# Design review: a minibinder for a Fusarium cyanovirin-N domain protein

The target is a cyanovirin-N domain-containing protein from the Fusarium sambucinum species complex.

Target sequence: MRSDLFLLSTLISGAYTAQISVGQQQQSGGKNYHVAWWEGETPCDGLGHLLGSVDKSLCSFDFQLQNQGSVYHFAYCGTDDLAIYRNDGSLYGKCSTKDFGKKLKCQNSHDIIKQYVCG

Starting binder: VMTLEELKEFIGFDEKSYEKLRKTMSLEEIKKFLNNNFGPVLEDEEERKNFKKVLKKYLKKLSQ

Co-folded model of the target and the binder:
């Protein structure tokens, strides 16, 4: 559903810059993964991009959303200065904890615990 | 080697997920997204190849 709204927003002038949402996907058996997605789209139903195990720092992973755009990485993990950079070295955006800890319930897929919105 | 049941649990993607996404996405687009979103966390090439193979079979079943 949200994917349709994102595609429509590329036709609407009000959606120039998307933010990147970050959280943890909760899997059965206690194996959780860092997950990222474009804010305003759903990470449910396989649409969240898994970065890797939560046992490793967010700063351990390069990622590219939806097979398009820049390759990103995090910097300043574990600090209030957490931010996403593009791999060319330019700042994409600082991360906010506005919805930290809130659960996104995915009806028929893994739930997501929200952490950051960056950009 | 990931089985079909392990794949289903890993991606959290069932018949309802498929029906929702098919309203706006082709089968090939769904396959590409799932490979992109889950494949990179698999540590070795054999695991990734097996994942792609099992995913292809699973999506074929769902498309019937």
């Amino acid at each position: 559903m949200r994917s349709d709204l994102f595609l429509l927003s590329t036709l609407i002038s009000g959606a120039y810059t998307a933010q990147i949402s970050v959280g943890q996907q909760q899997q059965s058996g206690g194996k959780n993964y860092h997950v990222a997605w474009w804010e305003g789209e759903t990470p449910c139903d396989g649409l969240g991009h898994l970065l890797g195990s939560v046992d490793k720092s967010l700063c351990s992973f390069d990622f590219q959303l939806q097979n398009q755009g820049s390759v990103y990485h995090f910097a300043y993990c574990g600090t209030d200065d957490l931010a996403i950079y593009r791999n060319d070295g330019s700042l994409y955006g600082k991360c906010s904890t506005k919805d930290f800890g809130k659960k996104l319930k995915c009806q028929n897929s893994h739930d997501i615990i929200k952490q950051y919105v960056c950009g | 080697v990931m089985t079909l049941e392990e794949l289903k649990e890993f991606i959290g993607f069932d018949e309802k997920s498929y029906e929702k996404l098919r309203k706006t996405m082709s089968l090939e687009e769904i396959k590409k997204f799932l490979n992109n979103n889950f494949g990179p966390v698999l540590e070795d090439e054999e695991e990734r190849k097996n994942f792609k193979k099992v995913l292809k079979k699973y999506l074929k079943k769902l498309s019937q």

All structures and outcomes here are computed predictions, and none has been confirmed by experiment.

## Round 1: S17I and L21Q

Binder edits S17I and L21Q give a large predicted loss against the template, the best design so far, which remains the starting binder. Both sit in helix 2, where S17 hydrogen-bonds to target D45 and L21 rests against target L47. Isoleucine lacks the hydroxyl, and glutamine puts a polar amide beside a nonpolar side chain. The variant cannot be placed reliably on the target, so either explanation is an inference.

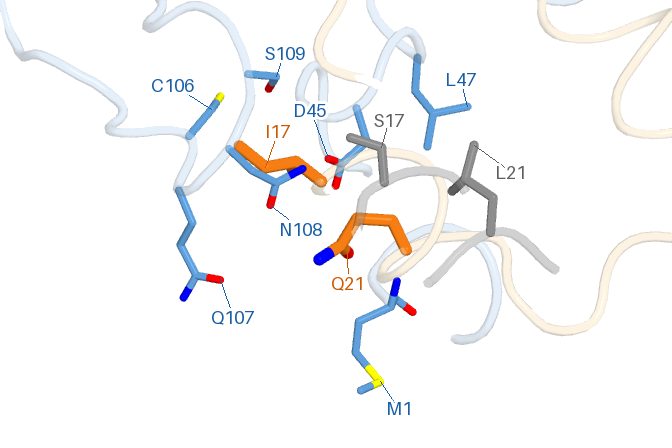
S17I and L21Q laid onto the template's pose near target D45 and L47, with old side chains gray, new ones orange and target residues blue. In every panel, a dashed line is a polar contact in that particular model; the description keeps to bonds found in a majority of the models.

## Round 2: K20S and N36L

With K20S and N36L, the binder is predicted to bind far more weakly, and neither edit is kept. In the template, K20 in helix 2 forms a salt bridge with target D45, while N36 in helix 3 hydrogen-bonds to target H49 and lies against target N67. Serine lacks lysine's reach and charge, and leucine's side chain cannot hydrogen-bond. Either change could explain why no dependable complex emerges.

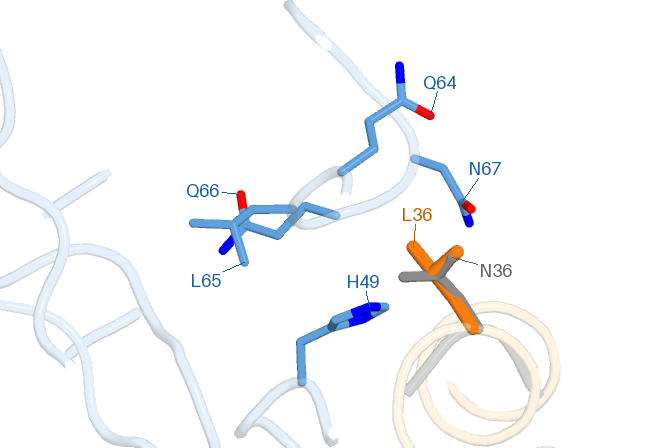
N36L overlaid on the template's pose beside target H49, Q64 and N67.

## Round 3: F10Y and F38Y

F10Y and F38Y bring a large predicted loss, so the template stands. Binder F10 in helix 1 contacts target Y33 and L50, and binder F38 in helix 3 meets target G46 and L50. Each edit adds only a hydroxyl, yet the binder's placement becomes uncertain. The largely nonpolar patch around target L50 may lack room or a partner for an extra polar group.

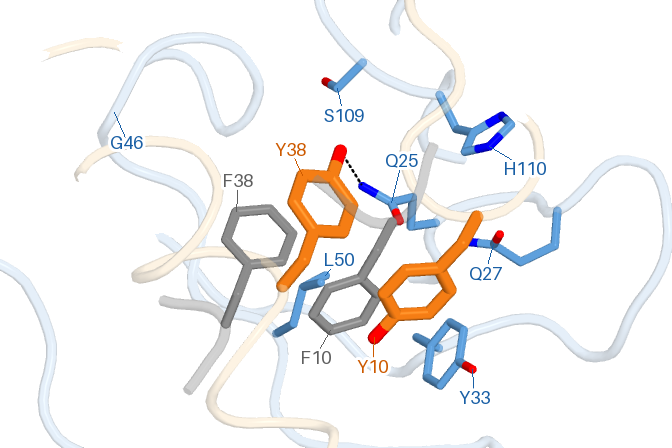
F10Y and F38Y with target Q27, Y33, G46 and L50.

## Round 4: K20F and K32R

The variant carrying K20F and K32R is predicted to bind much more weakly and is set aside. Phenylalanine cannot reproduce the salt bridge from binder K20 to target D45. Binder K32, in helix 3, only grazes target N67, and arginine preserves its charge. That makes K20F the likelier cause, although the edits are not separated and the variant has no trustworthy bound structure.

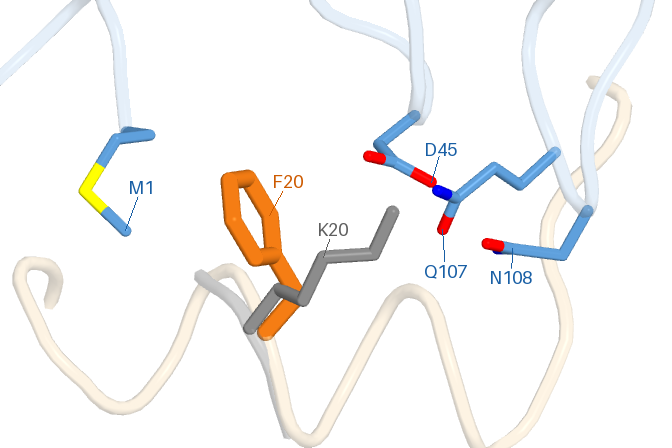
K20F set on the template's pose near target D45 and N108.

## Round 5: E9Q and F33M

Pairing E9Q with F33M produces a large predicted loss, and the template is unchanged. Binder E9 in helix 1 hydrogen-bonds to target S28 and, through its backbone, to target H110; glutamine could in principle do the same. Binder F33 in helix 3 lies against target L47 and Q66, where flexible methionine may be a poor substitute for a broad ring. The variant's own contacts cannot be assigned with confidence.

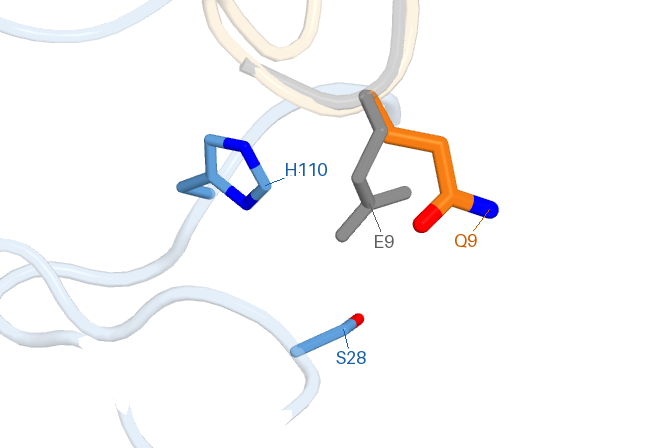
E9Q superimposed on the template's pose with target S28 and H110.

## Round 6: F10M and F38K

F10M and F38K leave the binder predicted to bind far more weakly, and both are dropped. Methionine removes the ring that meets target Y33 and L50, while lysine brings a charge to the spot facing target G46 and L50. No convincing binding arrangement results. Together with round 3, this suggests that at least one of these positions depends on phenylalanine's shape and nonpolar surface.

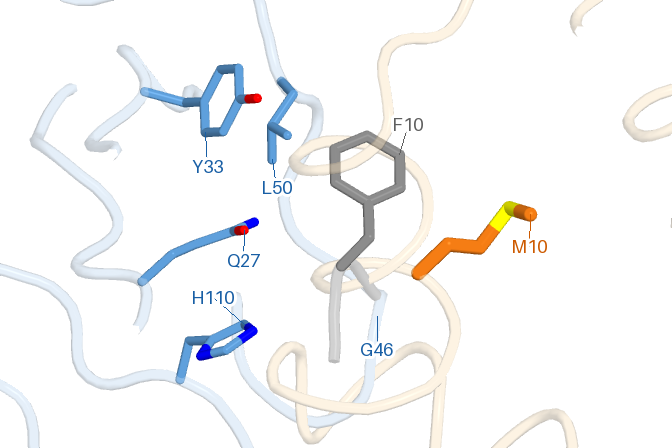
F10M laid onto the template's pose among target Q27, Y33 and L50.

## Round 7: K20M and N37Y

A large predicted loss follows from K20M and N37Y, leaving the template in place. Binder N37 in helix 3 nestles against target G48 and H49, hydrogen-bonding to that histidine and to the target backbone at G46 and L50. Tyrosine probably cannot match the small amide's fit, and methionine at binder position 20 gives up the salt bridge to target D45. With the binding mode unresolved, either edit could be responsible.

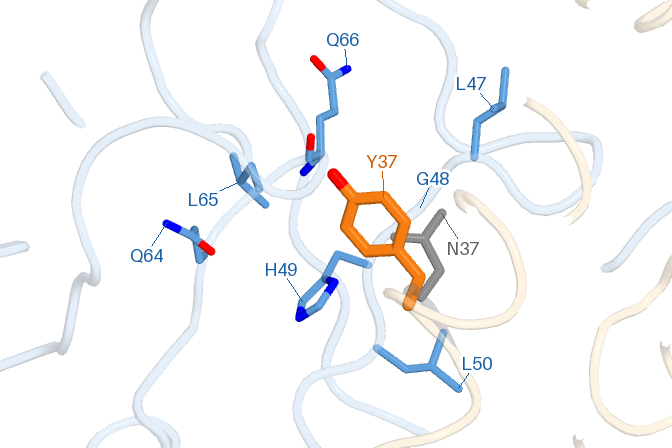
N37Y overlaid on the template's pose beside target G48, H49 and L50.

## Round 8: G12L and D14H

After G12L and D14H, the binder is predicted to bind much more weakly, so neither carries forward. Both lie in the loop after helix 1, where G12 skims target N108, S109 and H110, and D14 leans on target N108. Leucine adds bulk and restricts the backbone, while histidine replaces a negative charge with a ring. A distorted loop is plausible, but the modelled complex is too uncertain to show it.

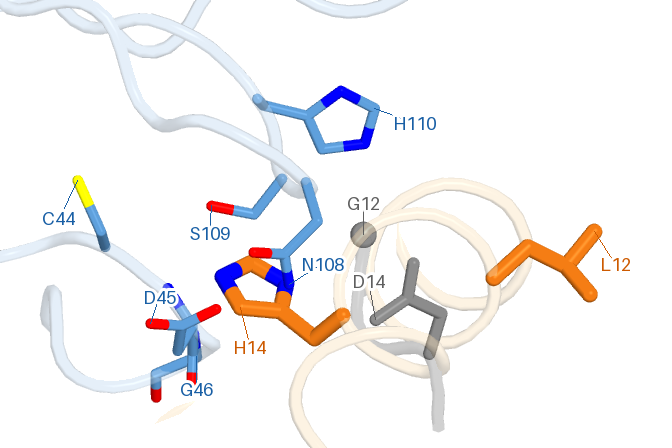
G12L and D14H placed on the template's pose near target N108, S109 and H110.

## Round 9: N35D and P40N

N35D and P40N give a large predicted gain, and this variant becomes the template. Both are in helix 3. Position 35 has no consistent target contact before or after, and position 40 only brushes target H49 as either residue, so their own contacts do not explain the result.

Elsewhere, binder F10 now rests on target Q27, binder I11 forms a backbone hydrogen bond with target G46, and binder N36 bonds to the backbone of target Q64. Binder K16 and S17 lose their respective holds on target N108 and D45. Proline lacks a backbone NH and can bend a helix, so replacing it may let helix 3 settle differently, though N35D may contribute too.

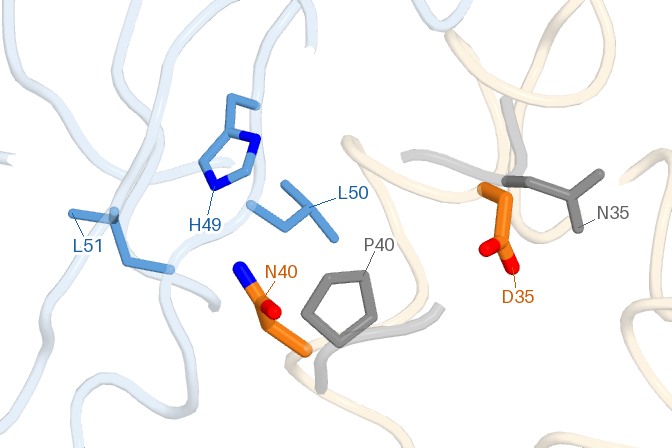
P40N and N35D with target H49, L50 and L51.

## Round 10: S17N and N37D

With S17N and N37D, the design is predicted to bind far more weakly than the new template, which stays. Binder S17 now has only a glancing contact with target D45, whereas binder N37 hydrogen-bonds to the target backbone at G46 and G48. Aspartate has nearly asparagine's shape, but its side chain cannot donate hydrogen bonds to backbone carbonyls. N37D is therefore the stronger suspect, though there is no reliable complex to check.

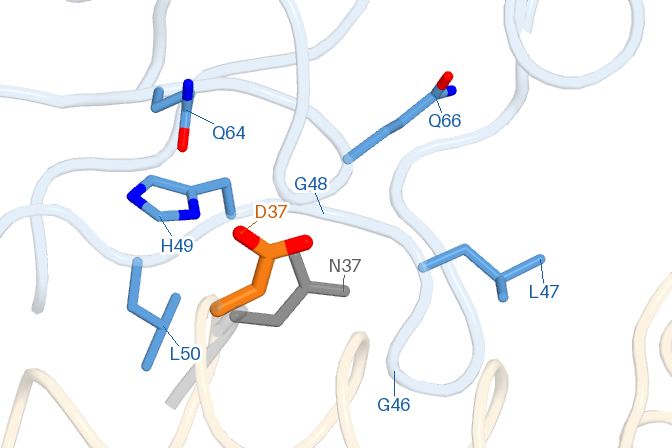
N37D set on the template's pose beside target G46, G48, H49 and L50.

## Round 11: E9K and T24S

E9K and T24S leave predicted binding about the same, and the template is retained. Binder K9 gives up the hydrogen bonds to target S28 and H110, instead lying along target S109 and H110 with a backbone bond to S109. Binder position 24, in helix 2, makes no lasting contact either way.

Among other shifts, the backbone bond of binder F10 moves from target Q27 to Q25. Tolerance of a charge reversal suggests that the glutamate's bond to target S28 is replaceable, which points toward F33M as the problem in round 5.

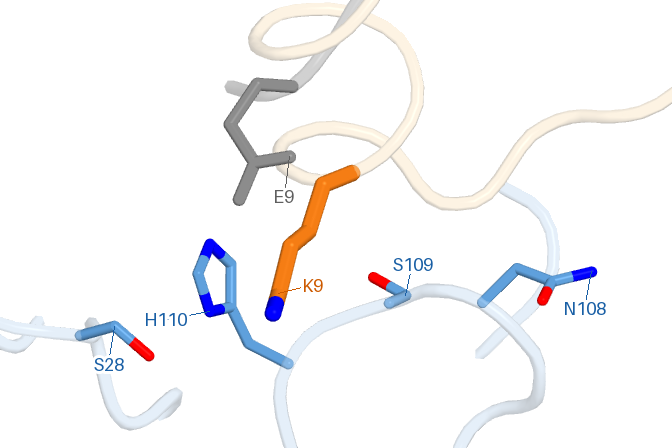
E9K with target S28, S109 and H110.

## Round 12: F13N and F33A

Combining F13N and F33A causes a large predicted loss, and both are discarded. Binder F13, in the loop after helix 1, lies against target D45, and binder F33 covers target L47 and Q66. Each ring gives way to a much smaller side chain, and the binder no longer finds a well-defined position. Lost packing, at the interface or within the binder, is a reasonable explanation.

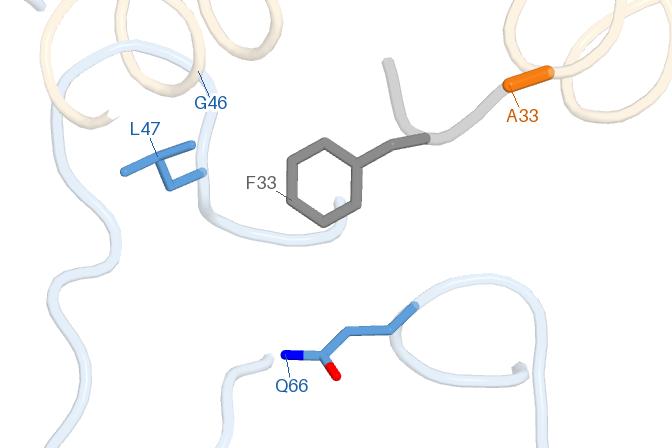
F33A superimposed on the template's pose near target L47 and Q66.

## Round 13: I11T and F13M

The I11T and F13M variant is predicted to bind much more weakly and is not adopted. In helix 1, T11 keeps the backbone hydrogen bond to target G46, but M13 only skirts target D45 and G46, where F13 pressed against D45. Binder N37 trades its bond to the backbone of target G48 for one to target H49.

New packing of binder S17 on target D45 and binder L34 on target G46 does not compensate. The missing ring may matter, as may the more polar side chain at position 11.

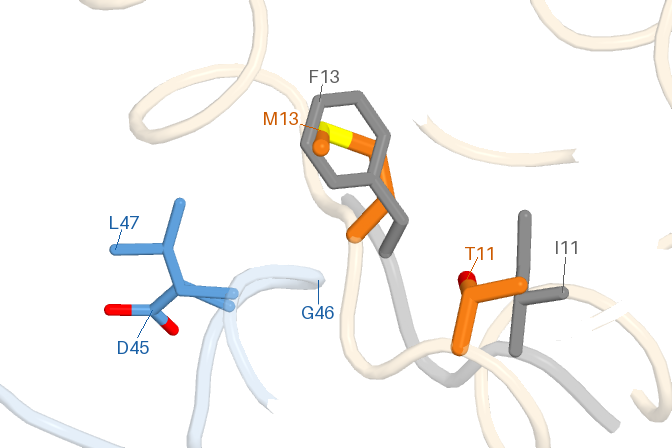
I11T and F13M with target D45, G46 and L47.

## Round 14: V1Q and N36H

With V1Q and N36H, the binder is predicted to bind more tightly, and both edits enter the template. Position 1 has no regular target contact as either residue. H36 loses asparagine's side-chain hydrogen bond to target H49 but keeps the backbone one, along with the bond to the backbone of target Q64. It adds packing against target H49 and Q64 and a bond to the backbone of target N67.

A ring that both packs and hydrogen-bonds plausibly suits this polar site, though the edit is not isolated. The wider interface also shifts: binder K16 and S17 re-engage target N108 and D45, while binder I11 loses its bond to target G46.

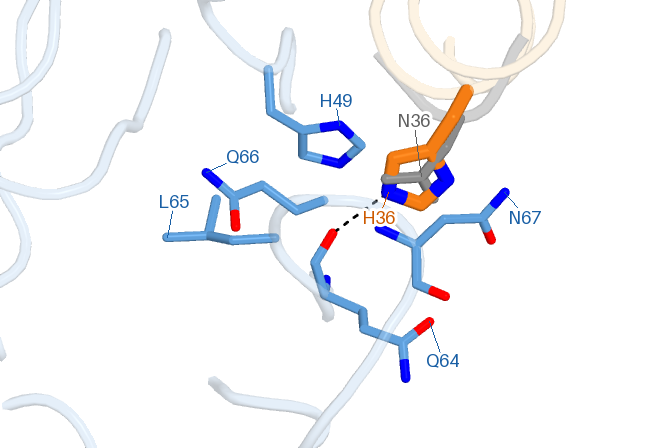
N36H with target H49, Q64 and N67.

## Round 15: K20L and L34R

K20L and L34R result in a large predicted loss, so the template holds. Binder K20 here forms a salt bridge with target D45 and a hydrogen bond with target N108, neither available to leucine's side chain. Binder L34 in helix 3 sits against target G46, where a long, charged arginine may be hard to accommodate. The variant's placement is too doubtful to distinguish these possibilities.

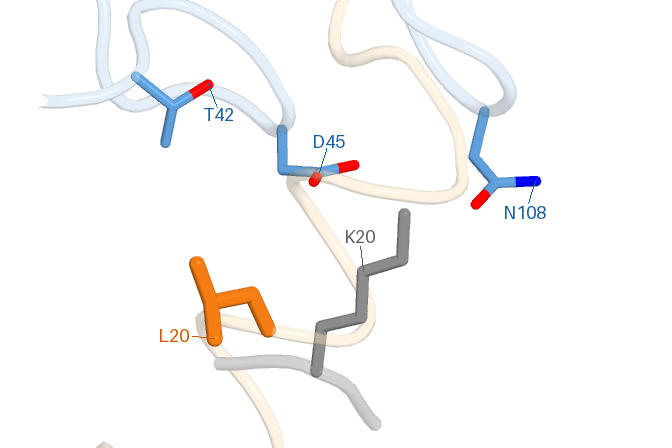
K20L laid onto the template's pose near target D45 and N108.

## Round 16: H36N and D44E

H36N and D44E make no appreciable difference to predicted binding, and the template keeps H36 and D44. The restored asparagine regains its side-chain bond to target H49 and gives up histidine's extra packing and its bond to target N67. Binder position 44, in a loop, has no persistent target contact with either acid.

Undoing N36H might be expected to cancel the predicted gain of round 14, and the contacts do not explain why it does not. Histidine's advantage is therefore uncertain.

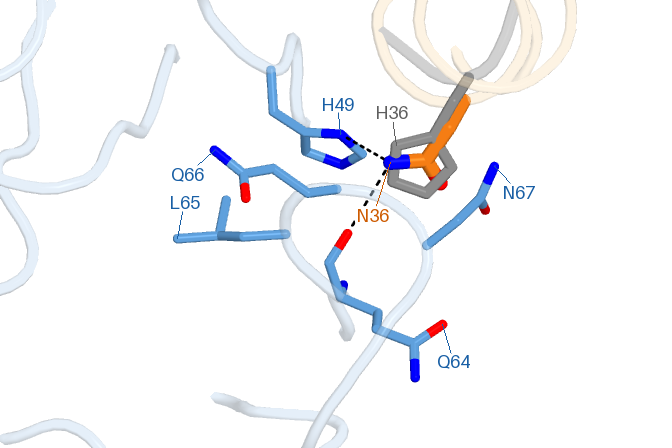
H36N with target H49, Q64 and N67.

## Round 17: F10W and L21Y

A binder with F10W and L21Y is predicted to bind far more weakly, and neither edit is retained. Both enlarge a packing residue: binder F10 against target Y33 and L50, and binder L21 against target L47. Crowding could account for the lack of a credible complex. Tyrosine, methionine and tryptophan at position 10 have all accompanied large predicted losses, always alongside another edit.

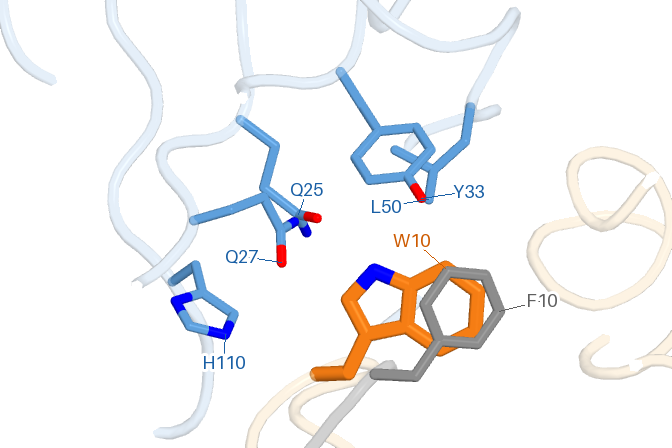
F10W with target Q27, Y33, L50 and H110.

## Round 18: F13P and K20R

F13P and K20R yield a large predicted loss, and the template stays as it is. Proline removes the ring beside target D45 and constrains the binder's loop. Arginine keeps the positive charge, but its broader tip may fit differently between target D45 and N108. The bound arrangement is uncertain, and proline alone could explain the result, so arginine is not ruled out.

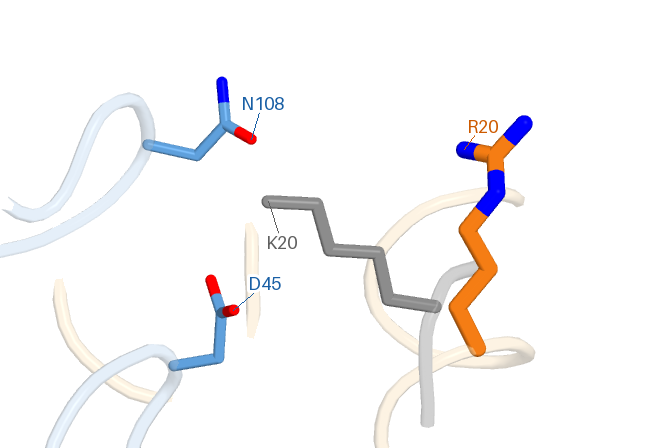
K20R overlaid on the template's pose beside target D45 and N108.

## The resulting design

The best design overall comes from round 14 and carries V1Q, N35D, N36H and P40N. It is predicted to bind far more tightly than the starting binder. In its confidently modelled interface, binder N40 also hydrogen-bonds to the backbone of target L50, and binder E43 forms a salt bridge with target K56.

Final binder: QMTLEELKEFIGFDEKSYEKLRKTMSLEEIKKFLDHNFGNVLEDEEERKNFKKVLKKYLKKLSQ

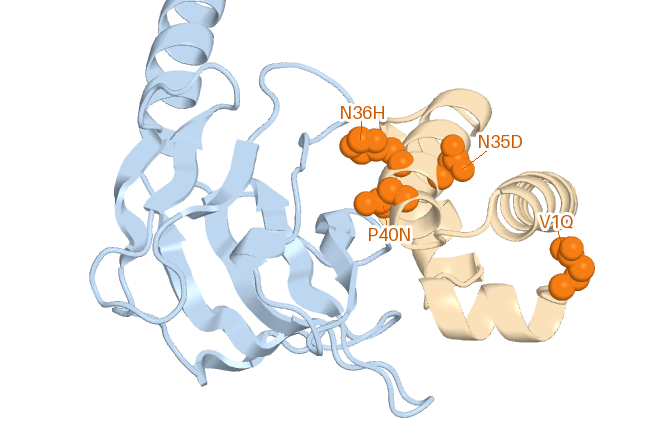
The whole final complex, with the target pale blue, the binder pale orange and side chains that differ from the start as orange spheres.

## What this target wants from a binder

The predictions favor a binder that covers target D45 through L50 with closely fitted side chains. Because the edits come in pairs, preferences at single positions remain inferences. On the binder, F10, F38 and V41 supply nonpolar packing around target L50, L21 and F33 meet target L47, L34 meets target G46, and F13 lies against target D45.

The favored polar residues on the binder are lysine at 20 for target D45 and N108, asparagine at 37 to bond with the target backbone, and histidine or asparagine at 36 for target H49, Q64 and N67. Binder D35 and N40 are best kept together, since they bring the largest predicted gain despite little direct contact. Position 9 appears to accept either charge.

The predictions argue against resizing the interface phenylalanines or making them more polar, removing the charge at binder position 20, placing an acid or a bulky ring at 37, and introducing charge at 34 or 38. They also favor leaving binder residues 11 to 14 as they are.